# Editing a minibinder against an ABC-type quaternary amine transporter

The target is an ABC-type quaternary amine transporter from Actinomycetota, and the sequence shown may be just one domain of it.

Target sequence: MTFNGLEISEVSVELGGKRVLQSINVSLEAGNVLAVLGPSGCGKSTLLKVIAGIVTPTDGQIFWNSADVLKTPVHKRGIGLMFQNNALFPHMSVHENIRFGLEMLSVPKDEANERTIALLELVDLKGYGNRAVDSLSGGESQRVALARVLAPEPKLVLLDEPFNSLDRALRRNLVDQVFEILRAKKITSIHVTHEGDEASLFSDSILIIEDGQIINKGTFAEIIDLPSNVVSAELLGLRTIWVPDAHFRDGNWIFSTPWGFKEHNGQKSERYQLLLRPHHIQLSNNGLEAIVTKTFHTTGQRYINCNIGNLNNLTVLVDDDISVGESIHLAVDLDSIEVLTA

Starting minibinder, 94 residues: SITLSQYQSFMHVLQESVLLDEVDKVILDQPEEIELQETVSKKEVEDAFDKILEAAKKVKEESGGKDEERYEKIIKFIKRYRKAFLELVDYMNQ

Here is the predicted structure of the unmutated complex.
Amino acid sequence: MTFNGLEISEVSVELGGKRVLQSINVSLEAGNVLAVLGPSGCGKSTLLKVIAGIVTPTDGQIFWNSADVLKTPVHKRGIGLMFQNNALFPHMSVHENIRFGLEMLSVPKDEANERTIALLELVDLKGYGNRAVDSLSGGESQRVALARVLAPEPKLVLLDEPFNSLDRALRRNLVDQVFEILRAKKITSIHVTHEGDEASLFSDSILIIEDGQIINKGTFAEIIDLPSNVVSAELLGLRTIWVPDAHFRDGNWIFSTPWGFKEHNGQKSERYQLLLRPHHIQLSNNGLEAIVTKTFHTTGQRYINCNIGNLNNLTVLVDDDISVGESIHLAVDLDSIEVLTA
Amino acid sequence: SITLSQYQSFMHVLQESVLLDEVDKVILDQPEEIELQETVSKKEVEDAFDKILEAAKKVKEESGGKDEERYEKIIKFIKRYRKAFLELVDYMNQ
Repeated sequence: MTFNGLEISEVSVELGGKRVLQSINVSLEAGNVLAVLGPSGCGKSTLLKVIAGIVTPTDGQIFWNSADVLKTPVHKRGIGLMFQNNALFPHMSVHENIRFGLEMLSVPKDEANERTIALLELVDLKGYGNRAVDSLSGGESQRVALARVLAPEPKLVLLDEPFNSLDRALRRNLVDQVFEILRAKKITSIHVTHEGDEASLFSDSILIIEDGQIINKGTFAEIIDLPSNVVSAELLGLRTIWVPDAHFRDGNWIFSTPWGFKEHNGQKSERYQLLLRPHHIQLSNNGLEAIVTKTFHTTGQRYINCNIGNLNNLTVLVDDDISVGESIHLAVDLDSIEVLTA
Repeated sequence: SITLSQYQSFMHVLQESVLLDEVDKVILDQPEEIELQETVSKKEVEDAFDKILEAAKKVKEESGGKDEERYEKIIKFIKRYRKAFLELVDYMNQ
């Protein structure tokens, strides 16, 4: 029973009498990237601390390459950890901060210098090596901390919102470069983020946590096809969710949509929302007229937002160039509209 | 004072740099009250390093002179790290 990667088995964590994590089960194959999404305060950072062995779980076990993380000394685990609030050695230069981890690993001095220069270029800080740490901006400090975590080439890297302090243009380019390197080196990583498009672009799998529990997991494709609840759909951002006009008759809910009536066998006391996925909406000459309000590009695909009747901000996956303000026609199979419990 | 996350980051880097089980154990054996806090005081940092240095010096003494140069290098590094870390705490209190 040998598993190459990370296994988290029935992990629960209590801090101050509060259950922060409850019955967490995760498998992550070596070399893969896991994204962790969730609302603020849901336990994402605690999960990283537990995996690193910094916080002891109340129950459960954690294995890295079949070795129990808690029984392995921290310095032998090969786990790199970067928290959102970066910490750098204030008495050392940028170059010294990055090279520090290499110094104690018996890496030759010339090789350590070469690696450090390459890492500075990777994080867009070329020429910063001699800068004092206290002269750096928050974004520059975050990039130095990332370079330091990567310098010893860990086999597992835990990143807590590593790009959140960067401006949009720099963030996109840096994120692409960093994850390309991680994949090429087959470095396993867990990436806590609140940005659904980062999760969709760079991860092999996604884990969604709410109130200390896993509420959804899978590949991006699996989750966007089967979001189990409103929280998952909102965090992913690639859907249209609305409260339909509805009435209850003869044991069934009848929901009004632009494309017709949808029946649902549910309880009169429950509240419902409808969900419509971008790829279930088709451009068709026989469809209903919609006006394009926005165009955007994410996950390597082209999307639009449009209005159709009283339904605003409908998100549609498109193959063609379509302009803002353009009138298009949209068809939807009513069976593709999902019913969510509110 | 400094944030708990900053404290933990610095201690994690120290653990990876020193490569001693005895130091790992001291760092992981933190009081429950620190884990509940959002910040760590200068006194708490000082107390942590006192225990870390004591553990490292004990390893050196129990080695009977074996690997003396390595252990002296580690202790010197811990002292340098302690000074820098306390300077950071002072900076954050301004």

The starting site is largely nonpolar, comprising a target loop that carries A87, F89, P90 and H91, along with the target's helical residues H75 and F100. The binder meets it with F10, V13 and S17 in helix 1, L19 in the following loop, and F77, Y81 and A84 in helix 4.

Nothing here has been assayed; all structures and effects on binding are a model's predictions. Each candidate edits the running best, initially the starting design, and is compared with it. Residues belong to the binder unless identified as the target's.

## Q15→L/S17→K

Is Q15→L/S17→K, in helix 1, tolerated without loss of affinity?

Prediction: No, modelled affinity falls, and the starting design stays. Beforehand, Q15 has no consistent partner and S17 rests against target F100. Afterward, the binder cannot be placed reliably. A long, charged lysine may fit poorly where serine meets an aromatic ring, but its effect cannot be separated from the leucine's.

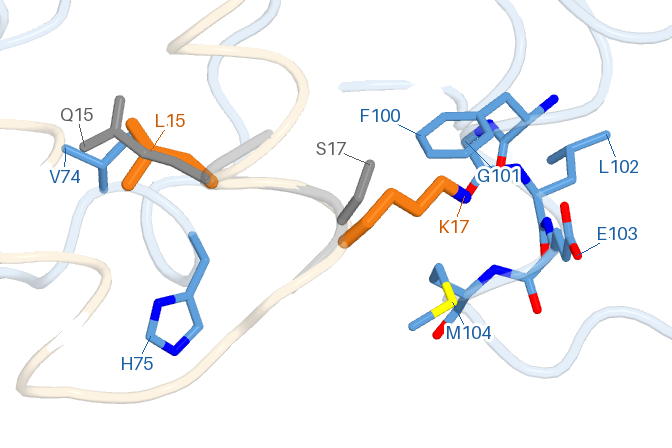
Q15→L/S17→K laid onto the earlier pose near target V74, H75 and F100, with old side chains gray, new ones orange and target residues blue. These views use one predicted model apiece and draw its polar contacts as dashes; the text counts only contacts that most of the models share.

## Q15→E/R80→Y

Is Q15→E/R80→Y expected to be affinity-enhancing or affinity-reducing?

Prediction: It is expected to be reducing, and neither edit is kept. Q15 makes no lasting contact, while R80 in helix 4 only grazes target H91 and M92. The candidate has no dependable docked arrangement. Both edits make the binder more negative, but these sparse contacts do not explain the decline.

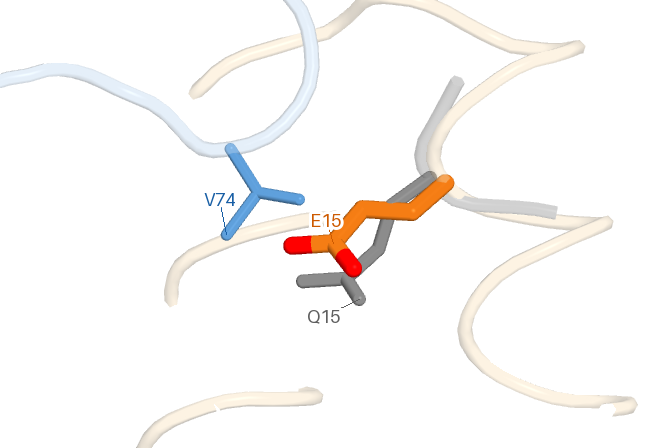
Q15→E laid onto the earlier pose, beside target V74.

## F10→K

Does F10→K strengthen or weaken the complex with the target?

Prediction: It weakens the modelled complex, so F10 stays. This helix 1 ring lies against target A87 and P90, and with lysine no convincing binding mode emerges. These nonpolar partners probably suit a broad hydrophobic ring better than a charge that needs water around it.

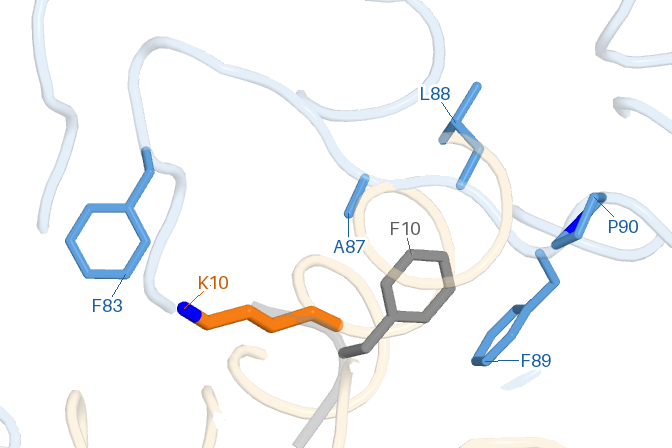
F10→K laid onto the earlier pose, near target A87, F89 and P90.

## P31→N

In which direction does P31→N push binding?

Prediction: Sharply upward in the model, and this candidate becomes the running best. P31 in helix 2 has no regular target contact, and N31 merely brushes target I54, but the binder shifts position. Q6 now hydrogen-bonds to the backbone of target N85, F10 meets target R148, and H12 meets target L81. In exchange, F10 leaves target P90, V13 leaves target F89, and S17 leaves target F100.

Proline restricts the backbone and lacks the amide hydrogen used in helical bonding. Replacing it may let the binder settle differently, which would make the benefit mostly indirect.

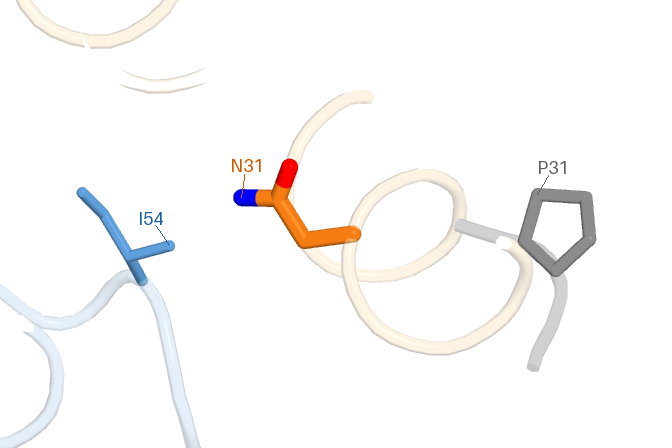
P31→N beside target I54, with the old binder laid onto the new pose.

## E87→S

How does E87→S look for binding?

Prediction: Unremarkable, with computed binding about the same, and the edit is not kept. E87 in helix 4 leans on target H91, which the shorter serine scarcely reaches. F10 also loses touch with target R148. Neither contact seems decisive in this design.

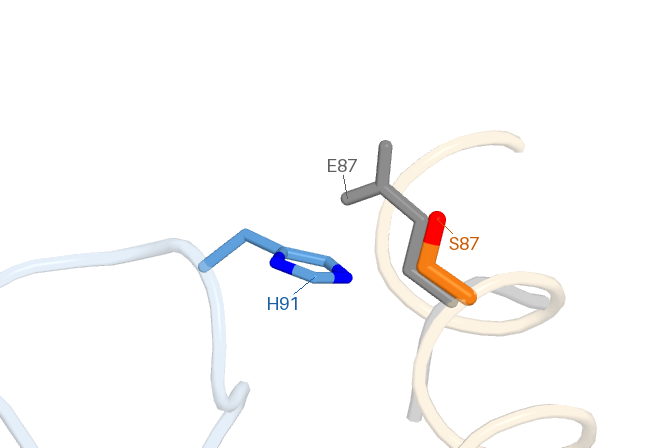
E87→S beside target H91.

## Y91→R

Would Y91→R make the binder better?

Prediction: Probably not; predicted binding looks unchanged, and Y91 stays. Arginine preserves this helix 4 position's contact with target P90 and adds a salt bridge to target D134, while E87 gains a hydrogen bond to target H91. The cost of taking these polar groups out of water may cancel their attraction.

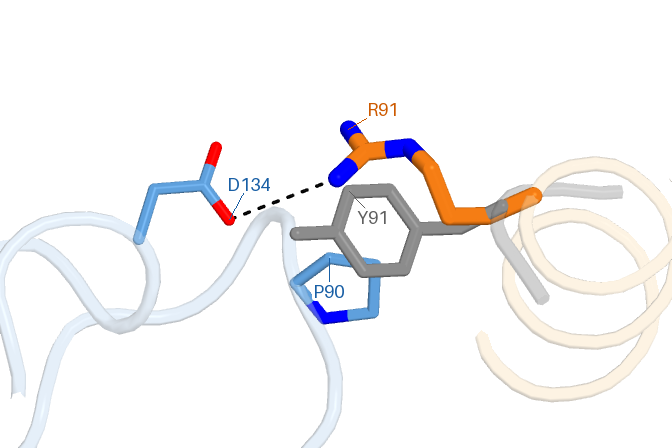
Y91→R with target P90 and D134.

## S5→E/L19→P

Is S5→E/L19→P tolerated without loss of affinity?

Prediction: Yes, and predicted affinity even improves, so both edits join the running best. In helix 1, S5 hydrogen-bonds to target K49 and touches target F83. E5 lies against both and forms a salt bridge with the lysine, though it also approaches the like charge of target D160. Q8 gains contact with target K49, S9 with target F83, and H12 bonds to the backbone of target A52.

In the loop, P19 retains little of leucine's contact with target H75, and D24 loses its hold on that histidine. The new charge pair is a plausible source of the gain, but neither edit is tested alone.

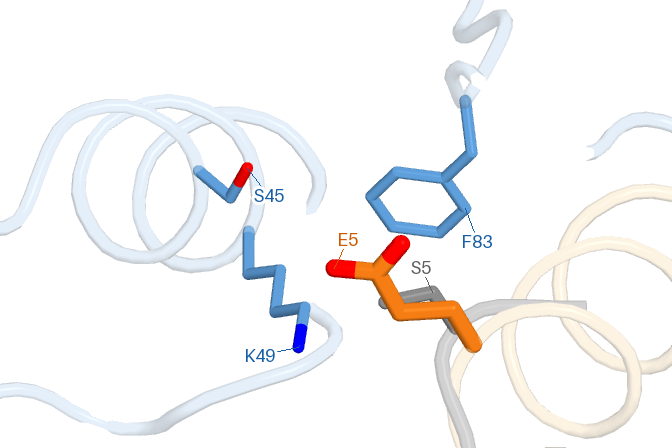
S5→E with target S45, K49 and F83.

## E5→I/L20→P

Is E5→I/L20→P expected to enhance or reduce affinity?

Prediction: It is expected to reduce it greatly, and the pair is dropped. Isoleucine still touches target F83 but cannot pair with target K49. Q8, S9 and F10 also lose contact with target K49, F83 and R148, respectively. In the loop, L20 skims target H75, whereas P20 has no stable partner. New contacts elsewhere, including a hydrogen bond from N31 to the backbone of target I54, do not compensate. The lost salt bridge, the stiffness of consecutive prolines, or both could be responsible.

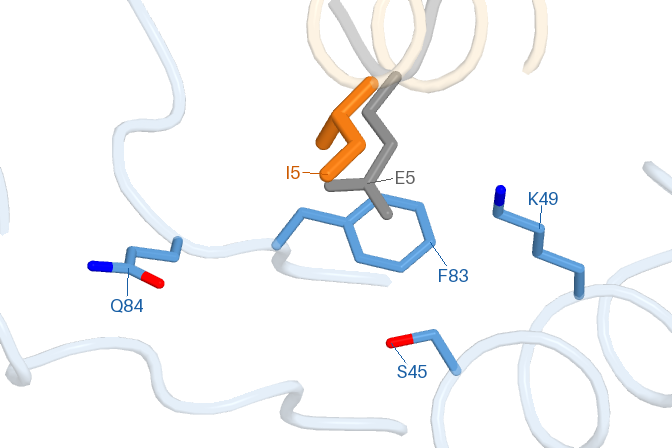
E5→I with target S45, K49, F83 and Q84.

## Y81→E

Does Y81→E strengthen or weaken the complex?

Prediction: It weakens the computed complex, so Y81 stays. The helix 4 tyrosine spans target F89 and F100, while glutamate retains only the latter. Although V13 reaches target F100 and D21 forms a salt bridge with target K76, helix 1 loses packing against target K49 and R148. A carboxylate is probably a poor substitute for a ring in this aromatic patch.

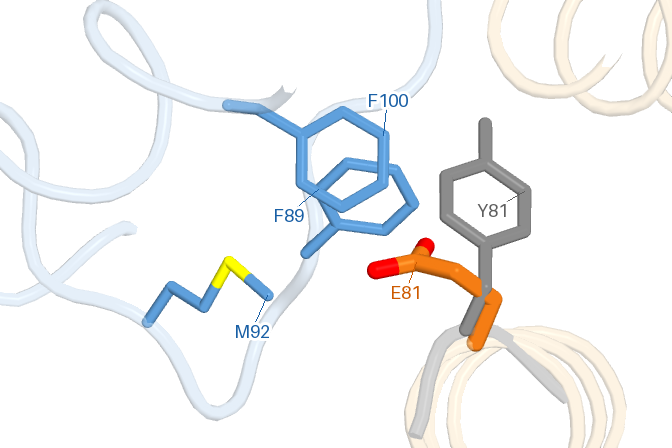
Y81→E with target F89, M92 and F100.

## L20→K/A84→P

In which direction does L20→K/A84→P push binding?

Prediction: Steeply downward in the model, and the running best stands. Loop position 20 only grazes target H75 with either side chain. P84 keeps alanine's contact with target F89 and adds target M92, but Q8 loses packing against target K49, as does H12 against target V74. Proline may distort helix 4 where it faces the target, though the lysine's share is unknown.

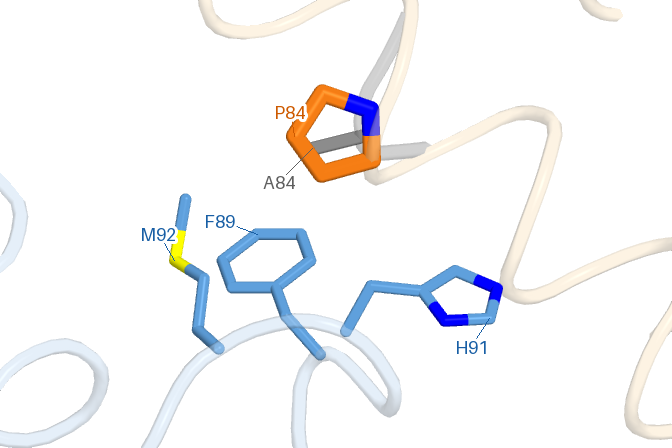
A84→P with target F89, H91 and M92.

## Q15→R/Y81→H

How does Q15→R/Y81→H look for binding?

Prediction: Unremarkable, with modelled binding essentially level, and neither edit is carried forward. R15 keeps glutamine's contact with target V74 and adds hydrogen bonds to the backbone of target G53 and H75. H81, like tyrosine, touches target F89 and F100, which suggests that a ring suits this position. Helix 1 gains some packing and loses some, and the edits could also be offsetting each other.

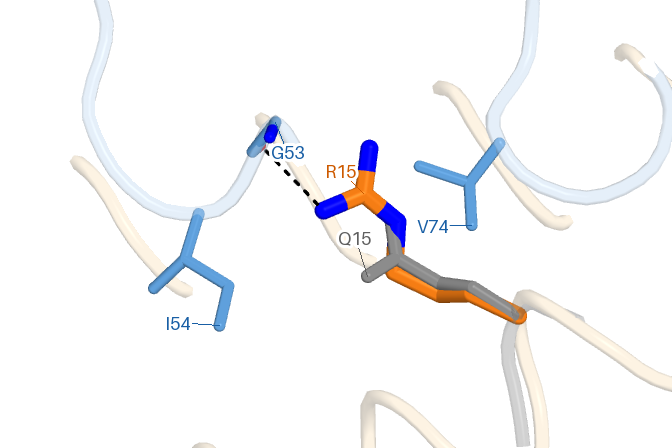
Q15→R with target G53, I54 and V74.

## Y91→V

Would Y91→V make the binder better?

Prediction: Probably not; expected binding is much the same, so tyrosine remains. Valine sits against target P90 just as tyrosine and arginine do. Since such different side chains fare alike, a modest nonpolar surface seems sufficient here.

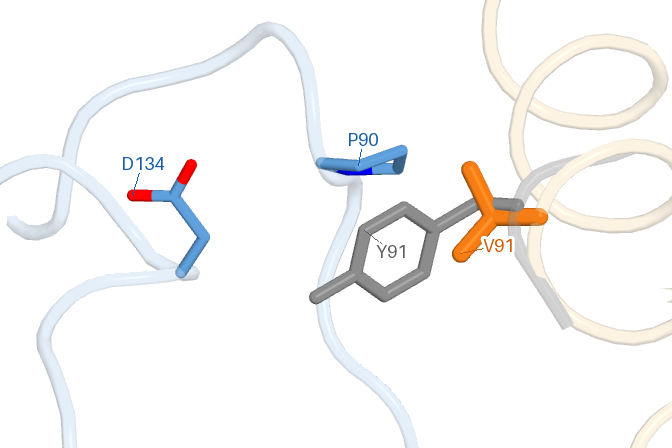
Y91→V with target P90 and D134.

## L88→K

Is L88→K tolerated without loss of affinity?

Prediction: Yes, with predicted affinity about unchanged, though the edit is not adopted. L88 in helix 4 covers target A87 and P90, while lysine finds no lasting partner. The binder shifts: E5 loses target K49 and F83, but S9 hydrogen-bonds to target N85, H12 meets target F83, and V13 meets target A87. This alternative arrangement may make up for what is lost.

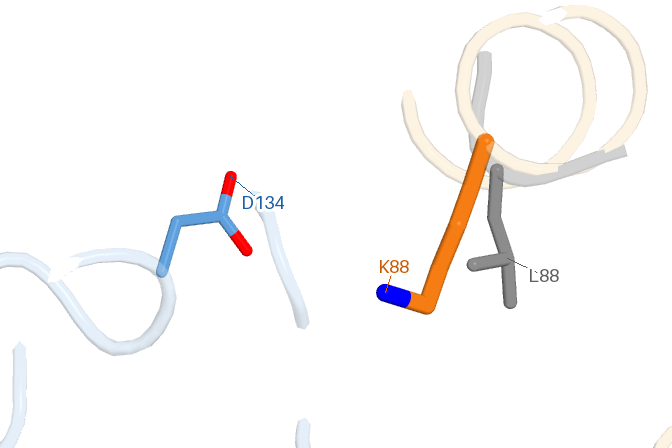
L88→K and target D134, with the old binder laid onto the new pose.

## V13→Q

Is V13→Q expected to be affinity-enhancing or affinity-reducing?

Prediction: It is expected to be enhancing, and it enters the running best. In the current pose, V13 in helix 1 has no consistent target contact, whereas glutamine lies against target R148. Its greater reach and polar tip probably suit an arginine neighbour better than short, branched valine does. Elsewhere, D24 regains packing and a backbone hydrogen bond at target H75, and R80 meets target F100, so some of the benefit may be indirect.

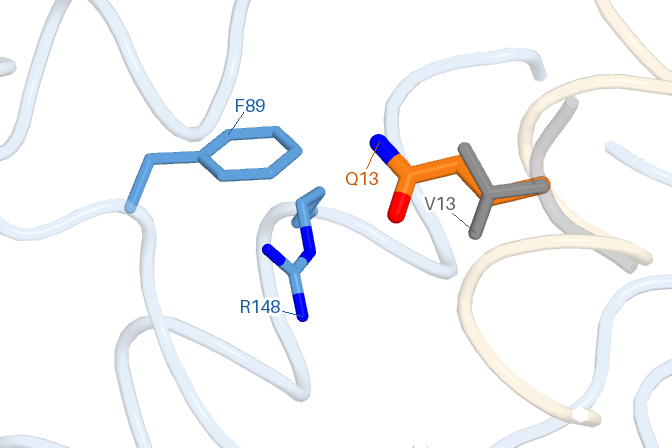
V13→Q with target F89 and R148.

## D21→E

Does D21→E strengthen or weaken the complex?

Prediction: It does neither in the model, and D21 stays. This helix 2 aspartate touches target P73 and hydrogen-bonds to target H75. The longer glutamate keeps only the proline contact. D24 gains a hydrogen bond to target H75, which may compensate, although it loses packing against target V74.

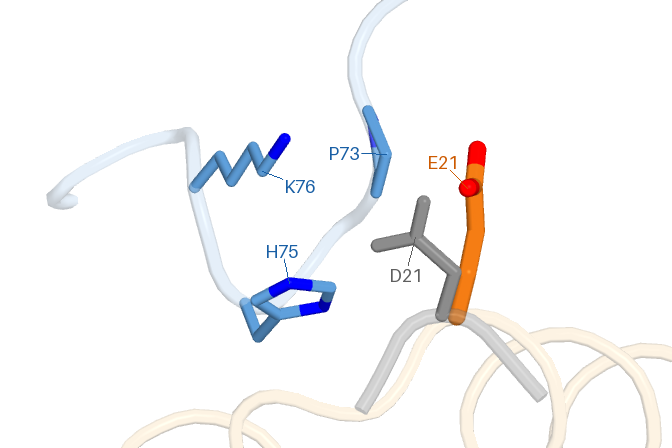
D21→E with target P73, H75 and K76.

## Q8→W

In which direction does Q8→W push binding?

Prediction: Modelled binding moves downward, so Q8 is retained. Both side chains reach from helix 1 to target K49 and I54, but only glutamine hydrogen-bonds to the lysine. With tryptophan, H12 also loses target I54 and E35 loses target L15. The bulky ring gives up a polar interaction and may disturb the surrounding fit.

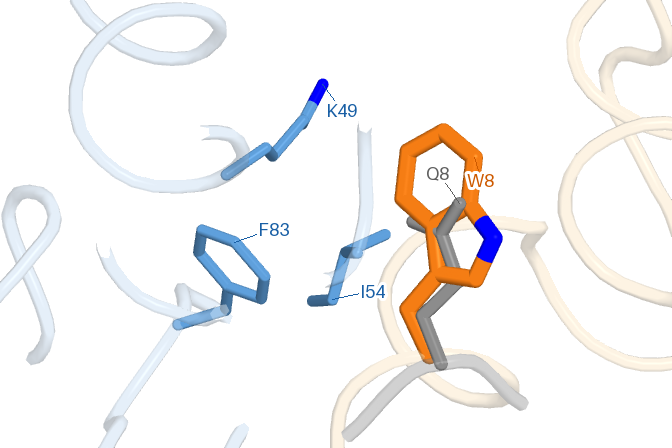
Q8→W with target K49, I54 and F83.

## E5→D/F77→Y

How does E5→D/F77→Y look for binding?

Prediction: Unremarkable, with computed binding about level, and the running best is unchanged. D5 preserves the salt bridge to target K49 and the contact with target F83, without glutamate's close approach to target D160. In helix 4, Y77 keeps phenylalanine's contacts with target F100, E103 and M104 and adds a hydrogen bond to the backbone of target F100. Conserving the acid and the ring may explain why so little changes.

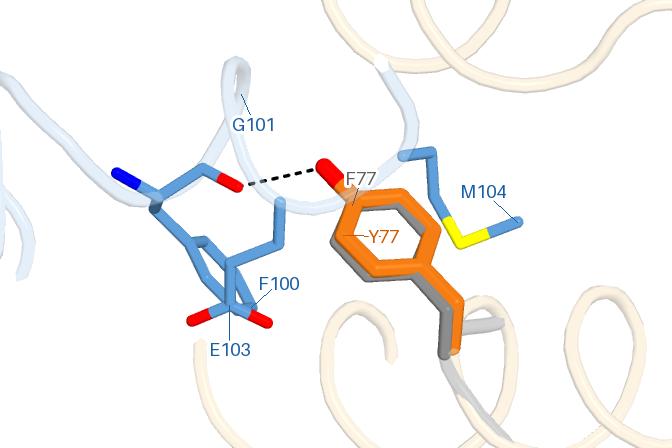
F77→Y with target F100, G101, E103 and M104.

## The best design and what the target wants

The best design overall carries S5→E/V13→Q/L19→P/P31→N and is predicted to bind far better than the start.

Final sequence: SITLEQYQSFMHQLQESVPLDEVDKVILDQNEEIELQETVSKKEVEDAFDKILEAAKKVKEESGGKDEERYEKIIKFIKRYRKAFLELVDYMNQ

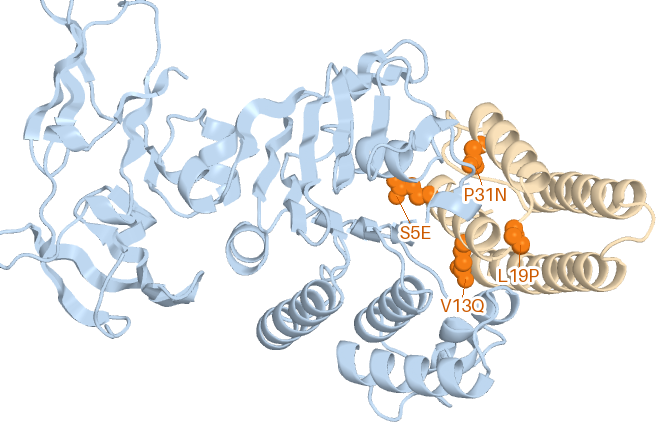
The whole final complex, with the target pale blue, the binder pale orange and the side chains that differ from the start as orange spheres.

Along helix 1, the predictions favor mixed chemistry: an acid at position 5 and a hydrogen-bond acceptor at 8 for target K49, a hydrophobic ring at 10 against target A87 and F89, and glutamine at 13 to reach target R148. H12 adds contacts with target A52, I54 and L81. In helix 2, the acids D21 and D24 engage target P73 to H75, and asparagine is strongly preferred to proline at 31, probably for its effect on the pose.

Along helix 4, the predictions favor keeping rings at 77 and 81 against the patch formed by target F89, F100 and M104, with alanine at 84. Positions 87, 88 and 91 are more forgiving, and extra polar contacts there need not improve predicted binding.

The predictions argue against lysine at 10, glutamate at 81 and tryptophan at 8. Prolines at 20 and 84, isoleucine at 5 and lysine at 17 also look best avoided, though that evidence comes only from paired edits.